Fitting a minibinder to a SocA-like Panacea domain

The chemical problem at this site is how to cover exposed hydrophobic side chains while satisfying the polar and charged groups scattered among them. The target is an antitoxin SocA-like Panacea domain-containing protein from an unclassified Polynucleobacter, and the binder has 63 residues. All structures and binding changes here are computed, not measured.

Target sequence: MFNERKVAQMATFFLRKESNARMSHLKLMKLLYLSDREAIKSFGMPISGDLYVSMPHGPVLSKTLNLMDGDIESQDGGWESWISDKENHEVAVRSSVAHRELDELSRAELEVLEIVWGNFGGMDKWTIRDWTHINCPEWHDPNGSSYSLEFDDIVKALEKSKKFDKETAAQIIVSHKSAQDIDNLFASI

Starting binder: SFEDFLKSLKRLFDRLKQQLKKYRKMARRSSDKKEKKRLKEYLRAFITDGMRELPQNFIPRVD

Predicted structure:
Amino acid sequence: MFNERKVAQMATFFLRKESNARMSHLKLMKLLYLSDREAIKSFGMPISGDLYVSMPHGPVLSKTLNLMDGDIESQDGGWESWISDKENHEVAVRSSVAHRELDELSRAELEVLEIVWGNFGGMDKWTIRDWTHINCPEWHDPNGSSYSLEFDDIVKALEKSKKFDKETAAQIIVSHKSAQDIDNLFASI
Amino acid sequence: SFEDFLKSLKRLFDRLKQQLKKYRKMARRSSDKKEKKRLKEYLRAFITDGMRELPQNFIPRVD
């Protein structure tokens, strides 16, 4: 289930790594996607709970992109409470939350974000984009449109890269389906 | 281990599904808004307690 408060704080984590707490929206989106990808590798679950889409400039978090673009309304304490409107292709941490604790993120989740920053934070937006084109086989060039990118495709890509054996990959996929079923059942009550 | 975590997670999710199906039937039979709210609060507590039984080094968030 999509957790807007978590993804706002994931974004804030990365933005705070920059001296002006500001970053290209393209770079930030790649860091967020790679964070969910690393979380699946590390503990078999994503952090954001977002949907994924293959876009021309690489994989994205679908609802997060819409929040970043102002196309959907932000919830209380969510995206717009933490992240500025997009200006000149950049976003920033709002001054009102400049020092606020990231209390929606666990220690395990923060460790994943540190790994992702260590691997990718020094890259510019085009270098990260190209890295996802080459190293994320779950992404497919949509030829000017967009395609749904499934959670299972990420797990299979990680299996092919020998991050999981076949049995572990299957268990992760079953667990994710069970989590979706639980969310649907809870919503129907 | 990671494999043990995934097995524990599967067992938790199987238990949660069974409880949610049971409480969904109870909620659909009731027109009482207070009873529905109480059932949902019970299920949230059940989920939270179940997550605490998992190996701590793999839990994304613990309340």
């Amino acid at each position: 289930m999509f957790n807007e408060r978590k993804v706002a704080q994931m974004a804030t984590f990365f933005l705070r790594k920059e001296s002006n707490a500001r970053m290209s929206h393209l770079k930030l989106m790649k860091l967020l996607y790679l964070s969910d990808r690393e979380a699946i590798k590390s503990f078999g679950m994503p952090i954001s709970g977002d949907l994924y889409v293959s876009m021309p400039h690489g994989p994205v978090l679908s609802k997060t992109l819409n929040l970043m673009d102002g196309d959907i309304e932000s919830q209380d304490g969510g995206w717009e409470s933490w992240i500025s409107d997009k200006e000149n292709h950049e976003v920033a941490v709002r001054s009102s939350v400049a020092h606020r604790e990231l209390d929606e993120l666990s220690r395990a989740e923060l460790e994943v974000l540190e790994i992702v920053w260590g691997n990718f934070g020094g890259m510019d937006k085009w270098t990260i984009r190209d890295w996802t084109h080459i190293n994320c086989p779950e992404w497919h060039d949509p030829n000017g449109s967009s395609y749904s990118l499934e959670f299972d495709d990420i797990v299979k890509a990680l299996e092919k890269s020998k991050k999981f054996d076949k049995e572990t990959a299957a268990q992760i996929i079953v667990s994710h389906k069970s989590a979706q079923d639980i969310d649907n059942l809870f919503a129907s009550i | 281990s990671f494999e043990d975590f995934l097995k524990s997670l599967k067992r938790l999710f199987d238990r949660l599904k069974q409880q949610l199906k049971k409480y969904r039937k109870m909620a659909r039979r009731s027109s009482d808004k207070k009873e529905k709210k109480r059932l949902k609060e019970y299920l949230r507590a059940f989920i939270t307690d179940g997550m605490r039984e998992l190996p701590q080094n793999f839990i994304p968030r613990v309340d």

Each mutant is made from the running best, initially the starting binder, and compared with it. Swaps are always in the binder, and the residues they touch belong to the target.

1. Following Phe13→Met/Leu20→Trp, how does binding compare with the running best? Both sit in the binder's first helix, Phe13 against the target's Ser175, Ser178, Ala179 and Ile182, and Leu20 against Ile182, Leu185 and Phe186. Prediction: it binds far worse, with no reliable placement on the target. Methionine may cover less surface than the ring, or tryptophan may be too bulky.

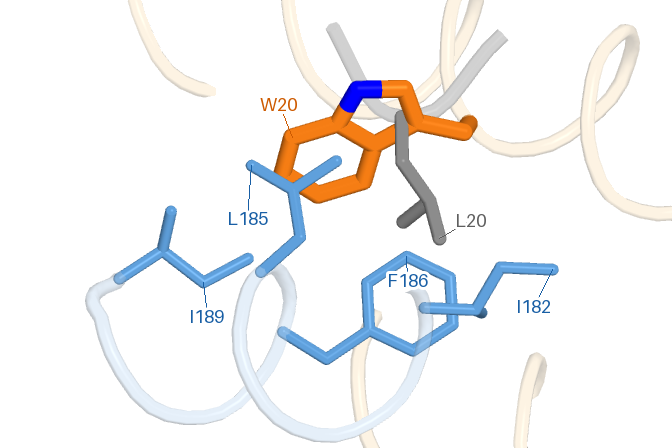
Leu20→Trp by target Ile182, Leu185, Phe186 and Ile189, with the old side chain gray, the new one orange and target residues blue. Throughout, dashed lines are the polar contacts of just the one model drawn; the discussion ignores those that don't recur across predictions.

2. Is Glu3→Leu a gain-of-affinity swap? Glu3, early in the first helix, only grazes the target's Thr168. Prediction: no, affinity is about unchanged. Leucine rests against Glu167 and Gln171, and nearby binder residues pick up contacts, but binder Lys17 loses its hydrogen bond to Ser178. The gains and loss may cancel.

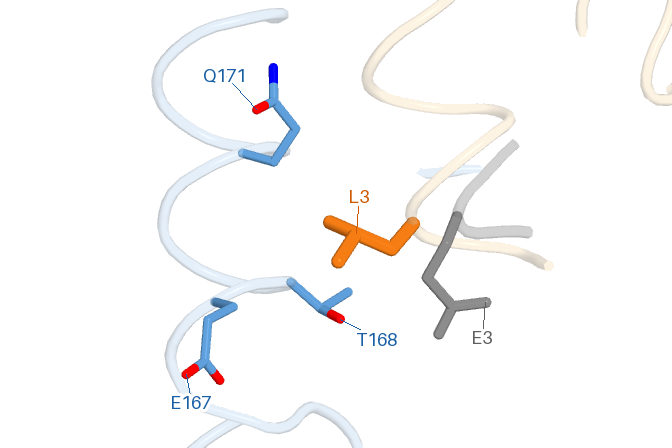
Glu3→Leu by target Glu167, Thr168 and Gln171.

3. Can I order Phe2→Tyr/Leu20→Ala without worrying about losing binding? Phe2 nestles among the target's Phe43, Gly44, Phe164, Thr168 and Ile172, while Leu20 covers the Ile182 patch farther along the first helix. Prediction: no, binding likely drops sharply, and the model cannot settle on a complex. Tyrosine may bury an unpartnered hydroxyl, and alanine may leave a hole.

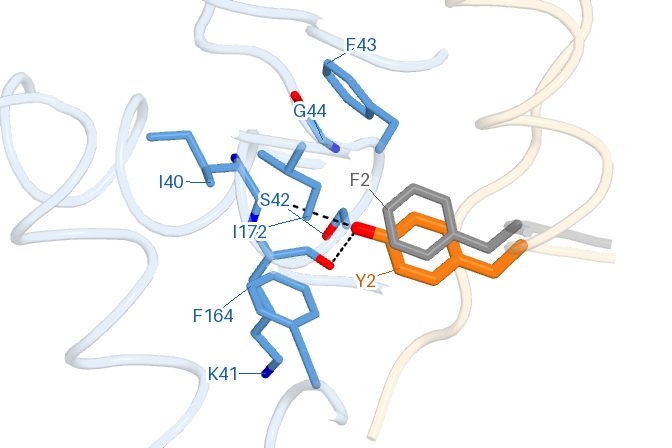
Phe2→Tyr by target Phe43, Gly44, Phe164 and Ile172.

4. Does Phe13→Pro/Lys40→Glu make the binder stickier? Phe13 lies across the target's helix around Ala179, and Lys40, in the binder's second helix, leans on Ile189. Prediction: no, much less sticky, with no dependable binding geometry. Proline removes both a ring and a backbone hydrogen-bond donor in mid-helix, making it a natural suspect, though the charge reversal could also contribute.

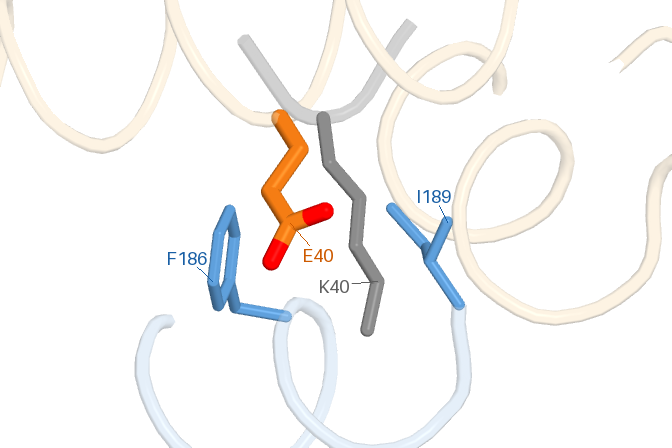
Lys40→Glu by target Phe186 and Ile189, with the mutant overlaid on the earlier design's pose.

5. How does binding compare after Leu6→Phe/Arg44→Met? Leu6, in the first helix, touches the target's Ile172, and Arg44, in the second, lies against Phe186. Prediction: it binds worse than the running best, and its position is uncertain. Phenylalanine may fit leucine's space poorly, or methionine may miss the attraction between a positive charge and an aromatic ring.

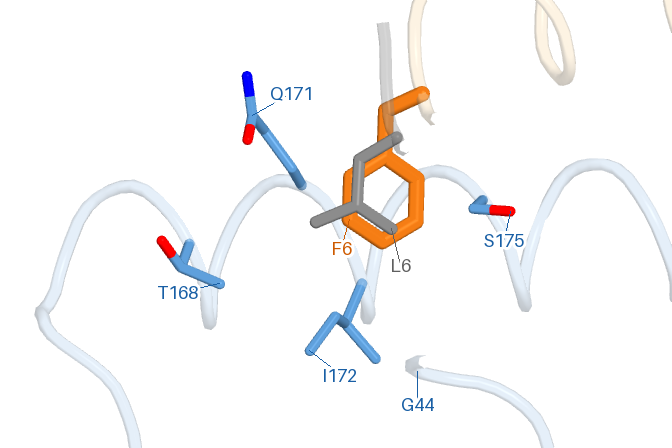
Leu6→Phe by target Thr168, Gln171, Ile172 and Ser175.

6. Is Leu6→Val/Ile59→Leu a gain-of-affinity pair? Leu6 meets the target's Ile172, while Ile59, in the binder's tail loop, hydrogen-bonds to Ser106 through its backbone. Prediction: no, affinity falls steeply, leaving no trustworthy pose. Valine is shorter and less comfortable in helices, so position 6 may need leucine's shape, although neither swap there is tested alone.

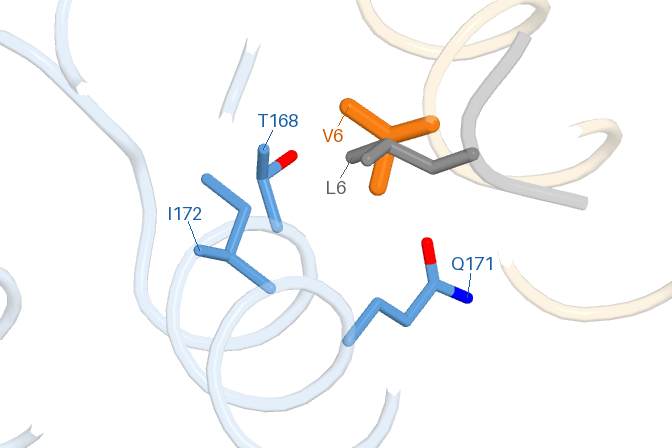
Leu6→Val by target Thr168, Gln171 and Ile172.

7. Can I order Lys7→Tyr/Ala27→Leu and expect to keep binding? Both are in the first helix, where Lys7 has no lasting target contact and Ala27 just brushes Ile189. Prediction: no, binding likely drops a long way, and no convincing complex forms. The original contacts are too sparse to explain this.

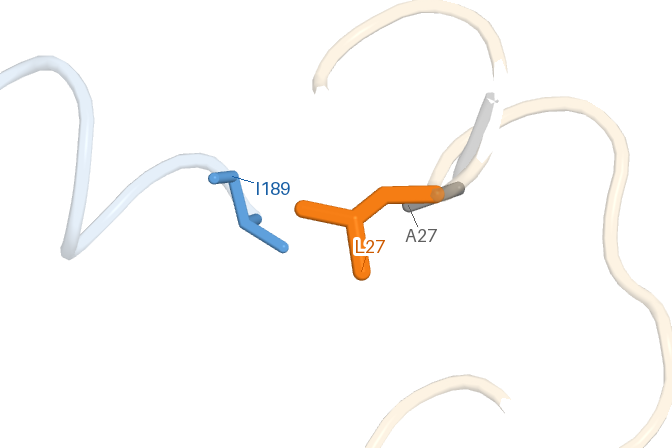
Ala27→Leu by target Ile189, with the mutant overlaid on the earlier design's pose.

8. Does Arg61→Glu make the binder stickier? Arg61, in the tail, forms a salt bridge with the target's Glu104. Prediction: no, less sticky. The bridge disappears and glutamate only skims Ser106, though binder Leu6 gains a contact with Gln171. A negative charge probably suits this acidic target loop poorly.

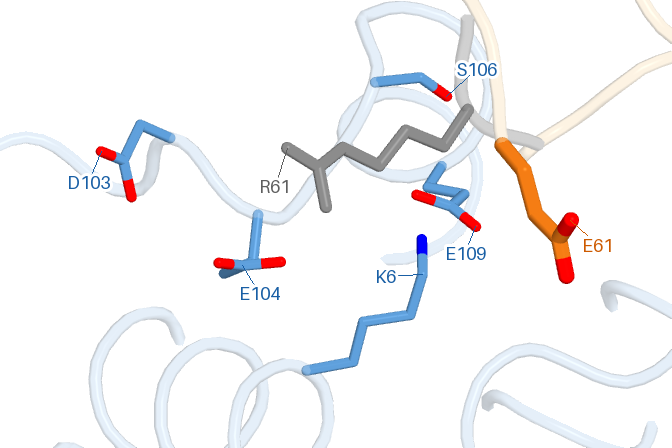
Arg61→Glu by target Asp103, Glu104, Ser106 and Glu109.

9. Following Arg24→Phe, how does the binder compare? Arg24, late in the first helix, rests on Ile189, the last residue of the target chain. Prediction: it binds far worse than the running best and cannot be placed with confidence. This exposed edge may prefer a flexible chain with a polar tip to a rigid ring.

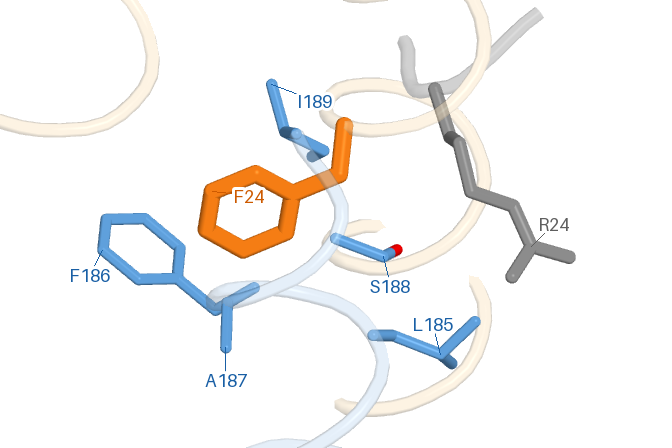
Arg24→Phe by target Leu185, Phe186, Ser188 and Ile189, with the mutant overlaid on the earlier design's pose.

10. Is Lys10→Gln a gain-of-affinity swap? Lys10 sits in the first helix without a persistent target partner. Prediction: yes, affinity improves. Glutamine hydrogen-bonds to the target's Gln171, Ser175 and Ser178, and binder Arg24 gains a hydrogen bond to Ser188. An amide can both donate and accept, which probably suits this neutral, polar stretch. This mutant becomes the running best.

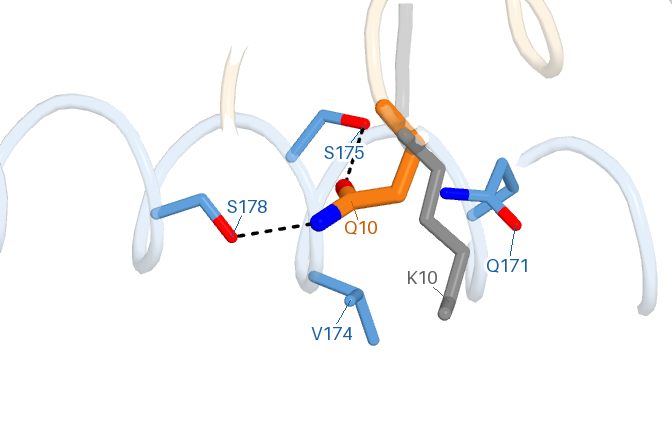
Lys10→Gln by target Gln171, Val174, Ser175 and Ser178.

11. Can I order Phe5→His/Ile59→Val without risking binding? Phe5, in the first helix, presses on the target's Phe43, and tail residue Ile59 now hardly reaches Ser42. Prediction: yes, binding should improve. Histidine keeps the Phe43 contact and adds a hydrogen bond to that residue's backbone. Valine finds no regular partner, while binder Ile47 gains contact with Ile182. The new hydrogen bond is a plausible cause, but the swaps are not separated. Both carry forward into the running best.

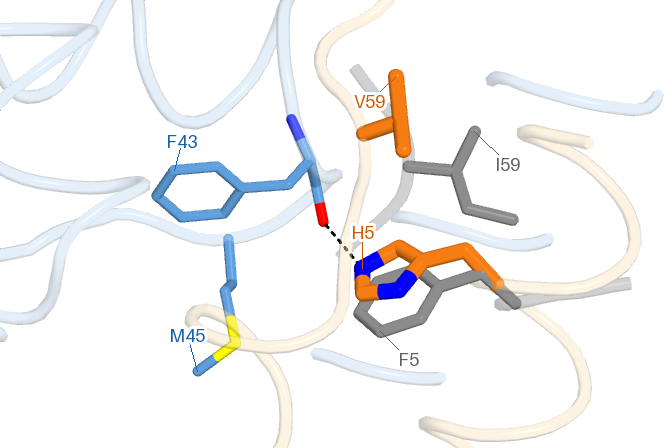
Phe5→His/Ile59→Val, with target Phe43 and Met45.

12. Does Leu20→Phe/Arg44→Asp make the binder stickier? Leu20 now touches the target's Ile182, Leu185, Phe186 and Ile189, and Arg44 flanks Phe186. Prediction: no, far less sticky, with no credible docked arrangement. A ring may crowd leucine's site, while aspartate is short, negative and probably a poor cover for Phe186.

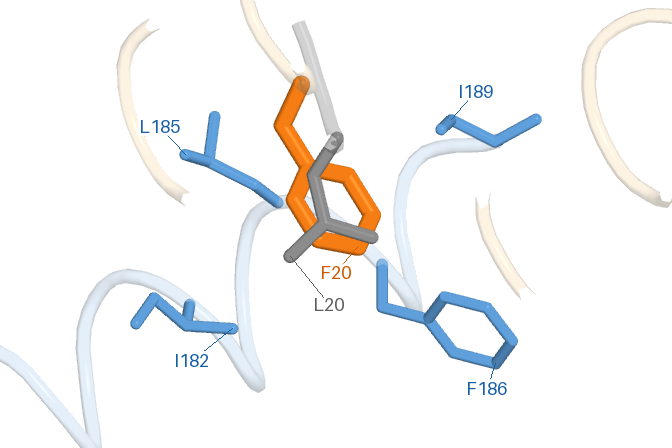
Leu20→Phe by target Ile182, Leu185, Phe186 and Ile189.

13. With Phe2→Leu, how does binding compare with the running best? Phe2 currently contacts the target's Ser42, Phe43, Phe164, Thr168 and Ile172. Prediction: it binds comparably. Leucine keeps Phe43, Phe164 and Thr168, while small gains and losses appear elsewhere. This pocket seems to accept a hydrophobic side chain without a ring. The running best keeps Phe2.

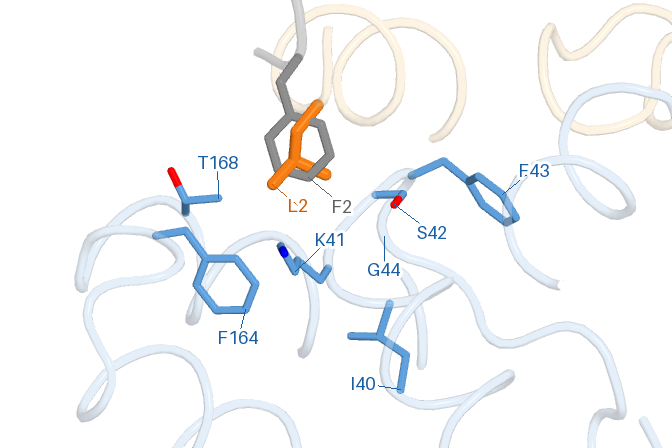
Phe2→Leu by target Ser42, Phe43, Phe164 and Thr168.

14. Is Gln10→Ser/Lys40→Val a gain-of-affinity pair? Gln10 hydrogen-bonds to the target's Ser175 and Ser178, and Lys40 stretches over Phe186 and Ile189. Prediction: no, it greatly reduces affinity. Serine makes no consistent contact, and valine keeps only Phe186. Both replacements look too short, though their shares of the loss are unknown.

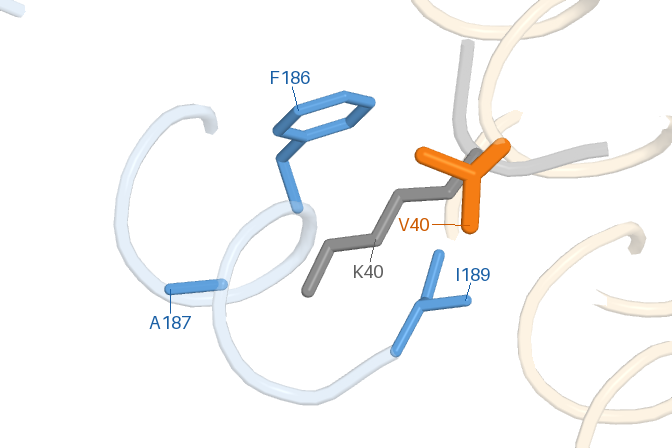
Lys40→Val by target Phe186, Ala187 and Ile189.

15. Can I order Leu20→Val/Tyr23→Leu without fear of losing binding? Leu20 sits in the target's Ile182 patch, and Tyr23, a helical turn away, has only a glancing contact with Ile189. Prediction: no, binding likely drops heavily. Leu23 reaches Ile189, but Val20 retains only Leu185 and Phe186, and binder Leu16 and Ile47 both lose Ile182. Looser packing across the patch is a likely reason, though either swap could contribute.

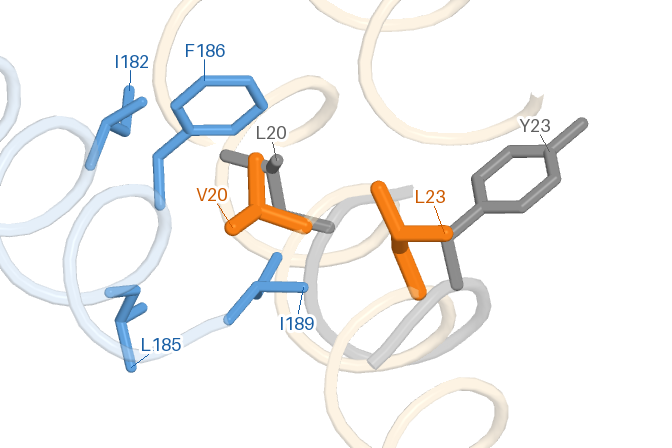
Leu20→Val/Tyr23→Leu by target Ile182, Leu185, Phe186 and Ile189.

16. Does Pro60→Leu make the binder stickier? In the running best, this tail proline only skirts the target's Ser42 and Glu111. Prediction: no, about equally sticky. Leucine meets Ala108 and binder Lys17 settles against Ser178 and Asp181, while binder Ile47 leaves Ile182. So peripheral a contact may add little, and Pro60 stays.

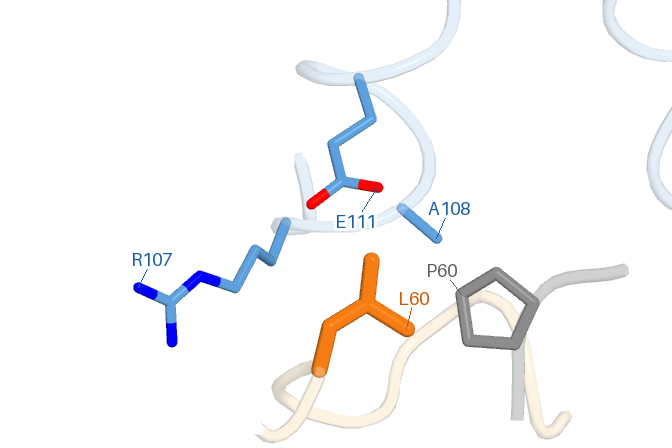
Pro60→Leu by target Arg107, Ala108 and Glu111, with the old binder overlaid on the new pose.

17. Following Pro55→Ile/Gln56→Asp, how does the binder compare? Late in the second helix, Pro55 lightly touches the target's Ser106, Ala108 and Glu109, and Gln56 rests on Ser106. Prediction: it binds better than the running best. Isoleucine fits against Phe43, Ala108 and Glu109. Aspartate hydrogen-bonds to Ser106 and the backbone of Arg107 and Ala108, where a target helix begins and free NH groups typically welcome a negative charge. Either swap, or both, may outweigh binder Ile47's lost contacts with Ile182 and Phe186. Both are kept.

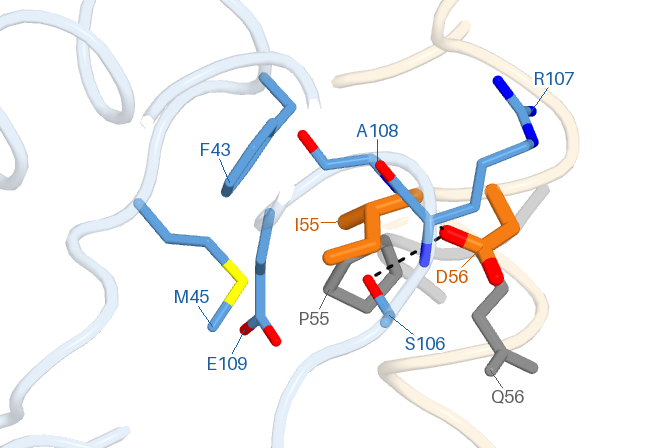
Pro55→Ile/Gln56→Asp by target Phe43, Met45, Ser106, Arg107, Ala108 and Glu109.

The best design overall carries Phe5→His/Lys10→Gln/Pro55→Ile/Gln56→Asp/Ile59→Val. It is predicted to bind far better than the start, with a confidently modelled interface.

Final binder: SFEDHLKSLQRLFDRLKQQLKKYRKMARRSSDKKEKKRLKEYLRAFITDGMRELIDNFVPRVD

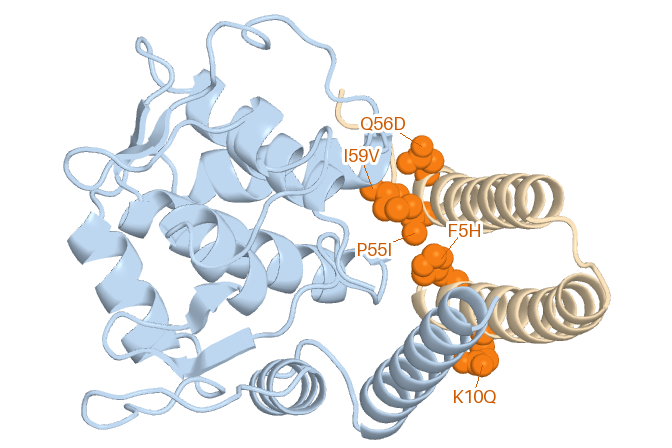
The final complex, with the target pale blue, the binder pale orange and side chains that differ from the start as orange spheres.

So what does this target want? The predictions favor a hydrophobic stripe along the binder's first helix: phenylalanine or leucine at position 2 for the target's Phe43 and Phe164, Leu6 for Ile172, and Phe13, Leu16 and Leu20 around Ile182. Every mutant changing position 6, 13 or 20 fares worse, although each carries a second swap. Binder Arg24, Lys40 and Arg44 border the target's Phe186 and Ile189, where long, polar-tipped chains appear to suit.

The predictions also favor polar groups that reach specific partners: binder Gln10 for the target's Gln171, Ser175 and Ser178, His5 for the Phe43 backbone, Lys17 for Asp181, and Asp56 for the helix start at Arg107, with hydrophobic Ile55 alongside. Leucine at binder position 3 or 60 offers no clear benefit. They argue against resizing the central hydrophobic residues, shortening Gln10 or Lys40, or putting proline at 13, phenylalanine at 24 or glutamate at 61, though that last warning dates from before the tail shifted and lost its salt bridge.